Shaping a minibinder against a MarR-type helix-turn-helix protein

An arginine on a loop of the target, an HTH marR-type domain-containing protein, was the landmark of this binding site. Beside it lay another arginine, and the site extended across strands and helices that mixed further basic residues with nonpolar ones. The binder was a helical miniprotein of 84 residues. All structures and binding effects described here were computed, not measured.

Target sequence: MSFQQQMPTAVQSDGFMAGYLDALSLVERLHRLLLDVIKDEFERIGVLEINAVQALLLFNVGDNEVTAGELKTRGYYQGSNVSYNLKKLVEMDYMHHQRCEIDRRSVRVRLTQKGRGIHDVVAGLFERHAEGLQSRGVISHDGIDQITGALRRVERYWSDQIRYIY

Starting binder sequence: EDYFEELFEQFLRRAQEEFGEFSEEKEDNIRLDFVLFLDDNYPDIDDEELFRRFNFDNYTAEEIIDFVRRMLEHFGLSLEDLLQ

The loop arginine, target R105, touched binder F4, V35 and L50 and formed a salt bridge with binder D47. The binder's second helix ran across the site, from target R99 and H97 on a strand to K87, S83 and K72 on the target's helices. Each design was made by swapping binder residues in the template, meaning the best design so far, and was judged against it.

The first design swapped R to H at position 31, in the second helix, where the arginine had rested against the similarly charged target R99. Predicted binding was stronger, and this became the template. Histidine kept the contact, while target R99 exchanged its salt bridge to binder E5 for bridges to binder E27 and E28. A mostly neutral ring probably relieved repulsion while preserving the packing.

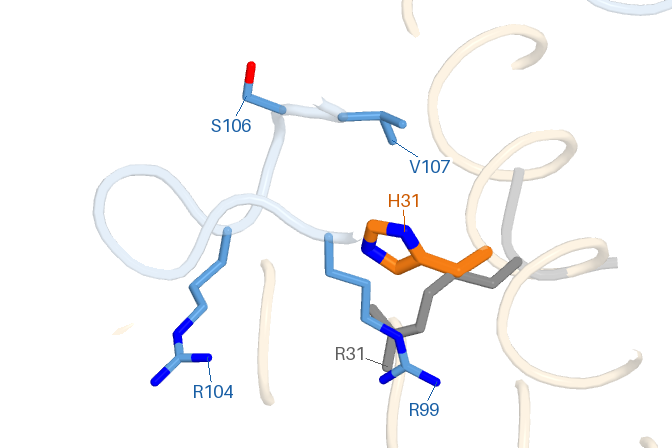
R to H at position 31, with the old side chain in gray, the new one in orange, and target R99, R104, S106 and V107 in blue. These views use one predicted model apiece and draw its polar contacts as dashes; only those that persist from model to model count as bonds in the text.

Next, N to R at position 29 was paired with L to Y at position 32. The asparagine had hydrogen bonded to target H97, and the leucine had nestled among target V90, H97 and V107. The pair was predicted to weaken binding and was dropped. The arginine only grazed target H97, while the tyrosine left V90 and hydrogen bonded to the target backbone at S83 and K87. Either the lost hydrogen bond or a poorer nonpolar fit could have been responsible.

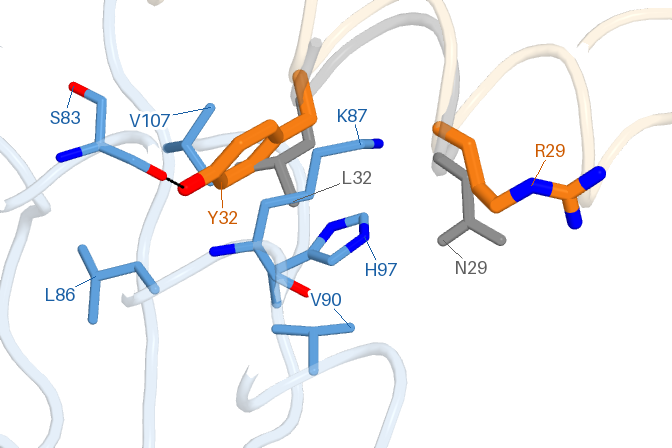
N to R at position 29 and L to Y at position 32, near target K87, V90, H97 and V107.

In the first helix, F to R at position 4 replaced a ring that lay against target R104 and R105. This design was predicted to bind far worse. It could not be placed reliably on the target, so its contacts were unknown. Aromatic rings pack well against arginine, whereas another positive charge would probably have been repelled.

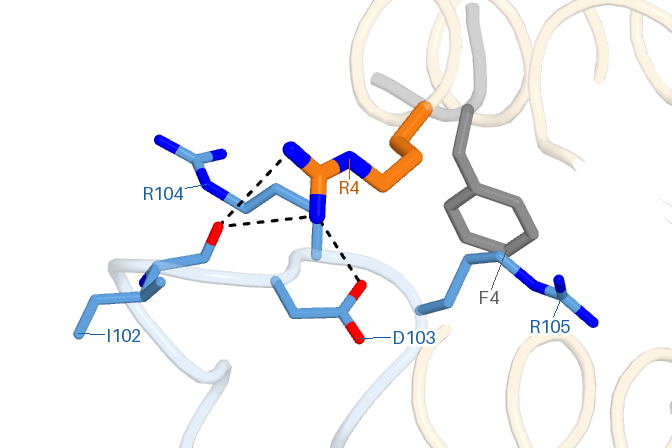
F to R at position 4, beside target I102, D103, R104 and R105.

The swap of E to K at position 27 reversed the charge of a residue that had formed a salt bridge with target R99. Predicted binding was about the same, and the template stood. The lysine found no lasting partner, and binder D28 also lost its bridge to target R99. A new bridge from binder D2 to target R104 may have compensated.

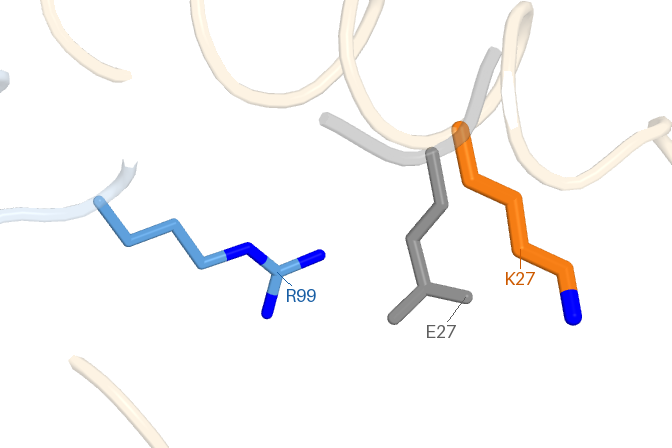
E to K at position 27, with target R99.

Another design swapped F to Q at position 4, putting a neutral amide where the ring had met target R104 and R105. Predicted binding was far weaker. Glutamine only brushed the loop, and binder I45 lost its backbone hydrogen bond to target R105. Since neutral and positive replacements both fared badly, the ring's broad packing surface probably mattered in itself.

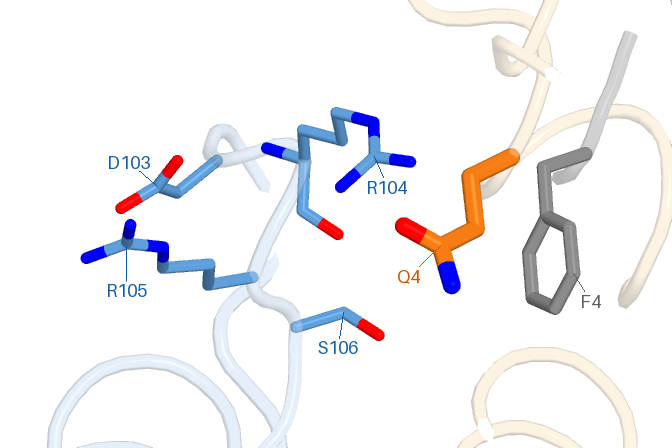
F to Q at position 4, beside target D103, R104, R105 and S106.

Late in the second helix, L to K at position 38 changed a residue that had only skimmed target R105. The design was predicted to bind worse. Lysine made no consistent target contact, and binder D2 slipped off target R104. These changes explained little, although the leucine may have supported the binder's own fold.

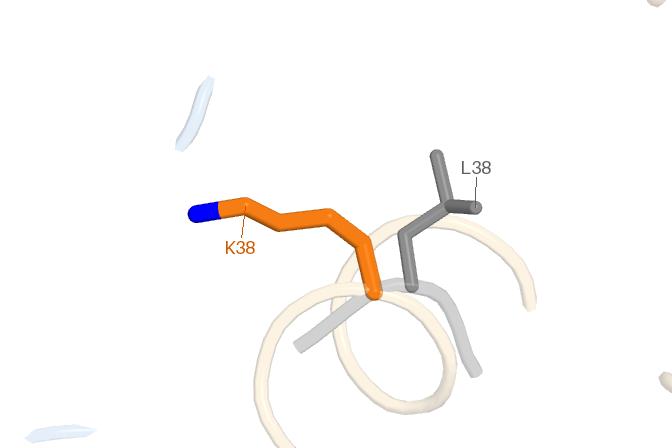
L to K at position 38, with no target residue near enough to be drawn.

The swap of H to E at position 31 put an acid where the histidine had leaned on target R99. It was predicted to weaken binding greatly, and no dependable bound arrangement emerged. Opposite charge was evidently not enough. Glutamate lacked the ring and may also have crowded too much negative charge beside binder E27 and D28.

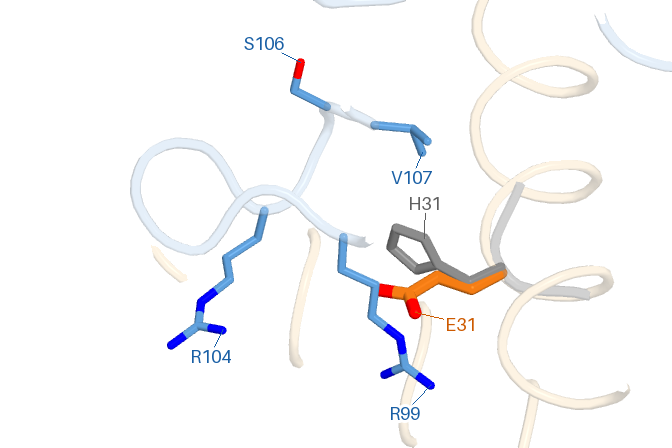
H to E at position 31, with the variant overlaid on the template's pose near target R99, R104, S106 and V107.

At position 40, D to A replaced an aspartate that had formed a salt bridge with target K72, hydrogen bonded to target S83 and touched target S80. Predicted binding was weaker. Alanine retained only the S80 contact, which suggested that the polar interactions had helped secure this end of the helix.

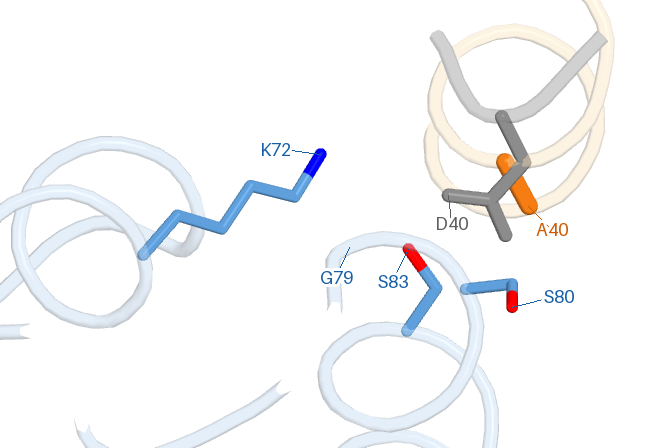
D to A at position 40, with target K72, G79, S80 and S83.

One design combined D to N at position 2 with H to R at position 31. The aspartate, in the binder's opening loop, had touched target R104, and the histidine target R99. The combination was predicted to bind far worse. Asparagine scarcely reached R104, the restored arginine faced R99 with like charge, and binder E27 lost its salt bridge. This agreed with the earlier comparison of arginine and histidine, although the share due to position 2 was not isolated.

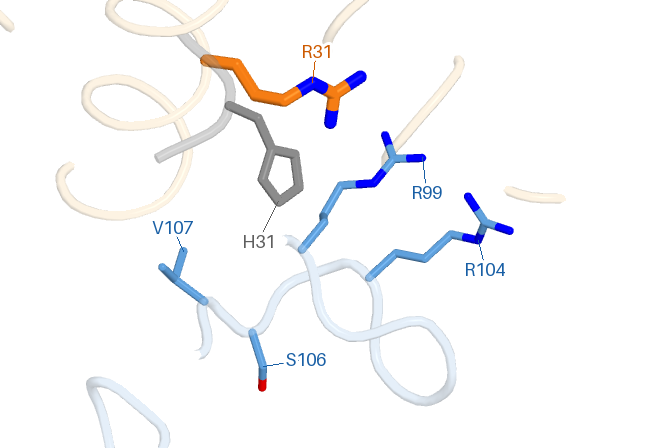
H to R at position 31, near target R99, R104, S106 and V107.

The swaps D to N at position 39 and Y to F at position 42 were made together, at the end of the second helix and in the following loop. Both old residues had made glancing contact with target R105, and the aspartate also with target K72. Predicted binding was essentially unchanged, so neither was kept. Asparagine lay against target R105 and hydrogen bonded to its backbone and side chain, while phenylalanine made a backbone hydrogen bond to it. The contacts did not explain why no gain followed.

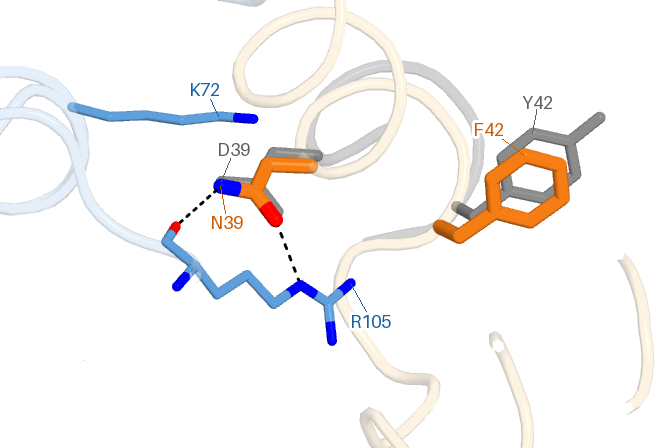
D to N at position 39 and Y to F at position 42, with target K72 and R105.

Then came E to W at position 5 with D to Y at position 39. The glutamate had rested on target R104 in a salt bridge, and the aspartate had lightly touched target K72 and R105. Predicted binding was much weaker. Tryptophan hardly met R104, and tyrosine settled against target G69 and K72. Lost negative charge and added bulk were both plausible causes, and neither swap could be singled out.

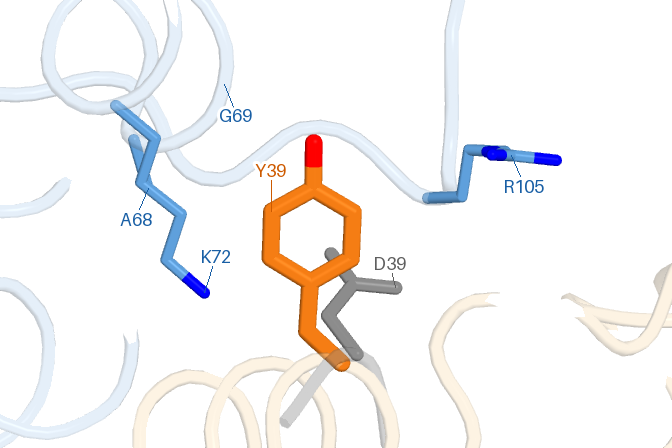
D to Y at position 39, with target A68, G69, K72 and R105.

Another pairing joined D to E at position 28 with D to N at position 39. The first aspartate had formed a salt bridge with target R99, while the second sat at the fringe of target K72 and R105. This design was predicted to bind better, and both swaps entered the template. Glutamate kept the bridge and added a backbone hydrogen bond to target H97, and asparagine again engaged the backbone and side chain of target R105. Longer reach and better hydrogen bonding may both have helped, but neither swap was tested alone.

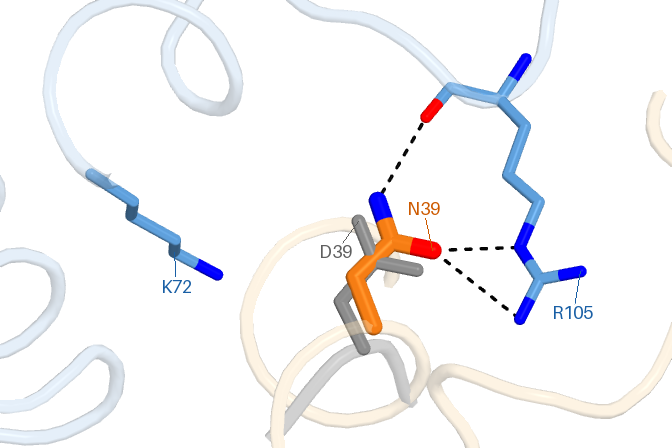
D to N at position 39, with target K72 and R105.

In the fourth helix, F to Y at position 75 added a hydroxyl to a ring that sat against target S83 and K87. The swap was predicted to weaken binding sharply. Tyrosine kept those contacts and also reached target Y84, so the contacts gave no clear cause. The spot may have been unable to accommodate a longer, more polar side chain.

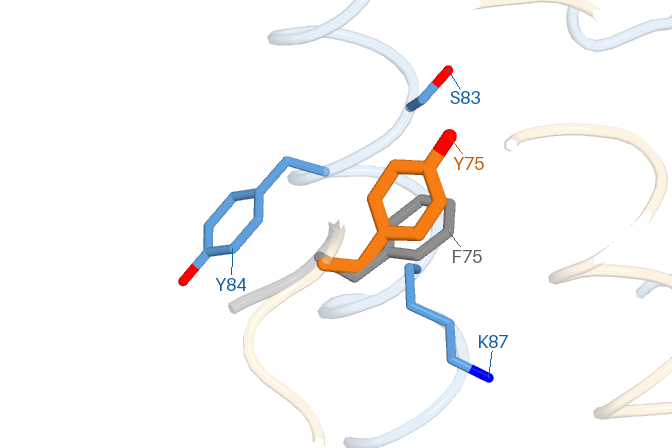
F to Y at position 75, against target S83, Y84 and K87.

At position 39, N to W replaced the amide that had hydrogen bonded to target R105 and packed against it. Predicted binding was weaker. Like tyrosine before it, tryptophan lay against target G69 and K72 instead. That packing apparently did not repay the lost hydrogen bonds.

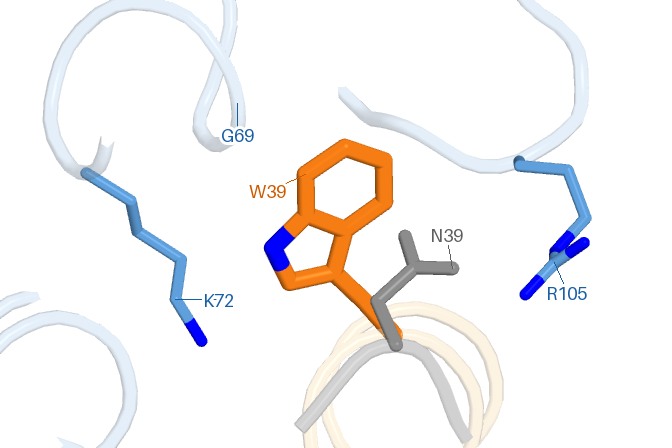
N to W at position 39, with target G69, K72 and R105.

The swap of H to S at position 31 set a small polar residue where the ring had contacted target R99. The design was predicted to bind far worse. The binder adopted a different pose, with serine just grazing target S83. Taken with arginine and glutamate, this suggested that the position needed a sizeable packing surface without a full charge.

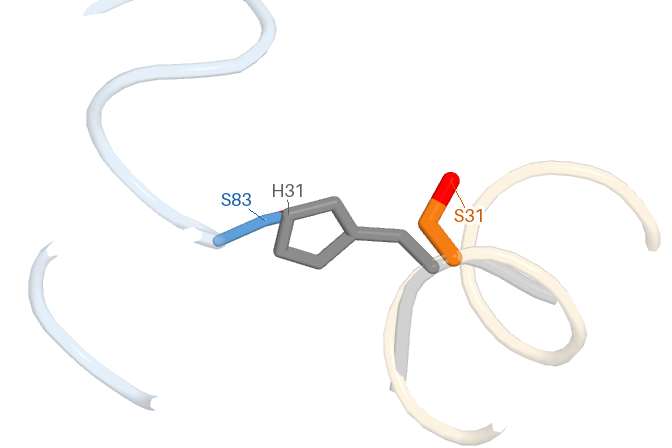
H to S at position 31, with the old binder overlaid on the new pose near target S83.

At position 27, E to Y exchanged a salt bridge partner of target R99 for an aromatic residue. Predicted binding was much weaker, even though tyrosine lay against R99 and hydrogen bonded to it. Loss of the acid was an incomplete explanation, because lysine had been tolerated here in an earlier template. The ring's bulk may have been unsuitable, but the contacts left the cause open.

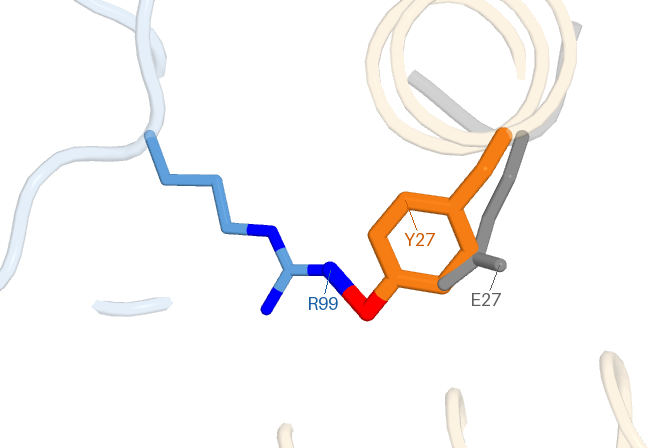
E to Y at position 27, with target R99.

The swap of F to L at position 75 put a branched aliphatic side chain where the ring had met target S83 and K87. It was predicted to strengthen binding and was carried into the template. Leucine held the same contacts, and binder L77 now reached target K87. A smaller nonpolar residue probably let this corner settle more closely, consistent with the poor showing of tyrosine.

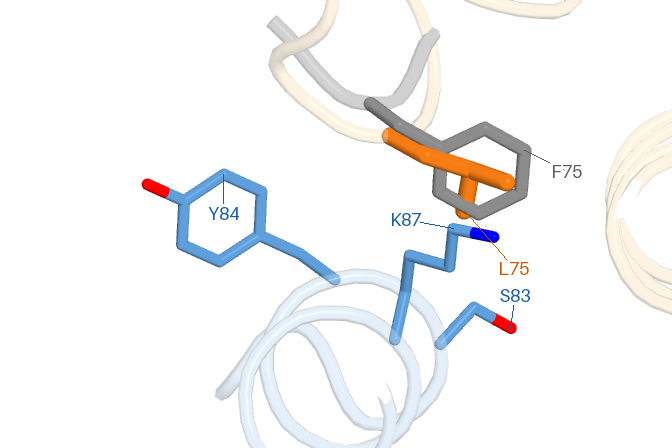
F to L at position 75, against target S83, Y84 and K87.

In the loop after the second helix, I to Y at position 45 changed a residue that had made a backbone hydrogen bond to target R105. The design was predicted to bind about as well as the template, which was retained. The hydrogen bond persisted, probably because it depended little on the side chain.

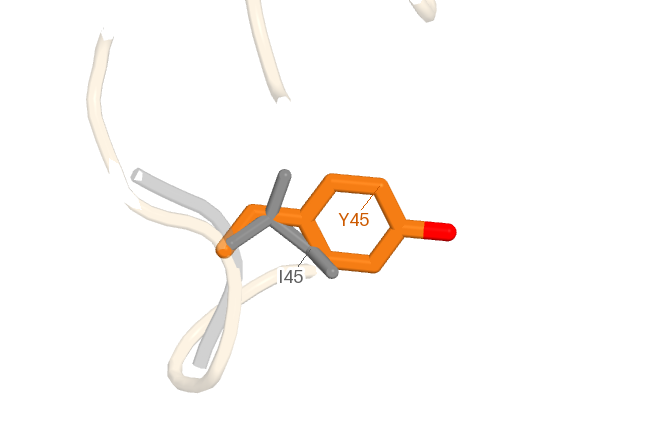
I to Y at position 45, with no target residue near enough to be drawn.

The best design overall carried D to E at position 28, R to H at position 31, D to N at position 39 and F to L at position 75. It was predicted to bind far better than the starting binder, and its interface was modelled with confidence.

Final binder sequence: EDYFEELFEQFLRRAQEEFGEFSEEKEENIHLDFVLFLNDNYPDIDDEELFRRFNFDNYTAEEIIDFVRRMLEHLGLSLEDLLQ

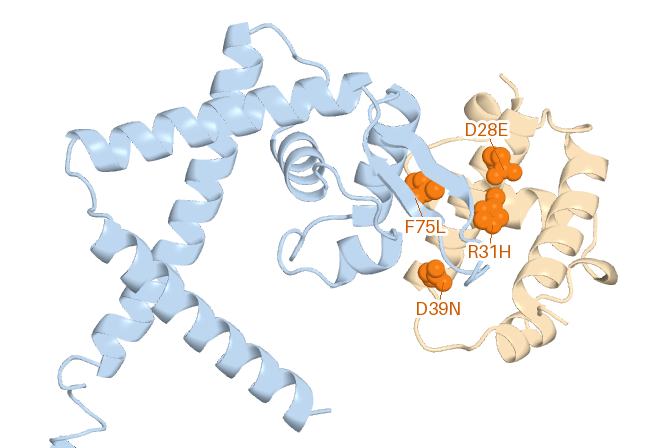
The final complex, with the target in pale blue, the binder in pale orange and the side chains that differ from the start as orange spheres.

Overall, the predictions favored a binder that met the target's arginines with both rings and polar partners. At the target's R104 and R105 loop, they favored phenylalanine at binder position 4 and a compact, hydrogen bonding asparagine at 39. At target R99 they favored histidine at 31, with glutamate nearby at 28, although the gain from 28 and 39 was seen only jointly. Along the target's helices, they favored aspartate at 40 for target K72 and S83, and leucine over aromatic residues at 75. Binder L32 covered the nonpolar patch at target V90 and V107 while binder N29 bonded to target H97, but these were tested only together.

The predictions argued against replacing the rings at binder positions 4 and 31 with charged or smaller polar residues, against lysine at 38 or alanine at 40, and against tyrosine at 27 or 75 and tryptophan at 39. Even on this basic surface, they favored side chains that fitted their immediate surroundings over simply adding negative charge or bulk.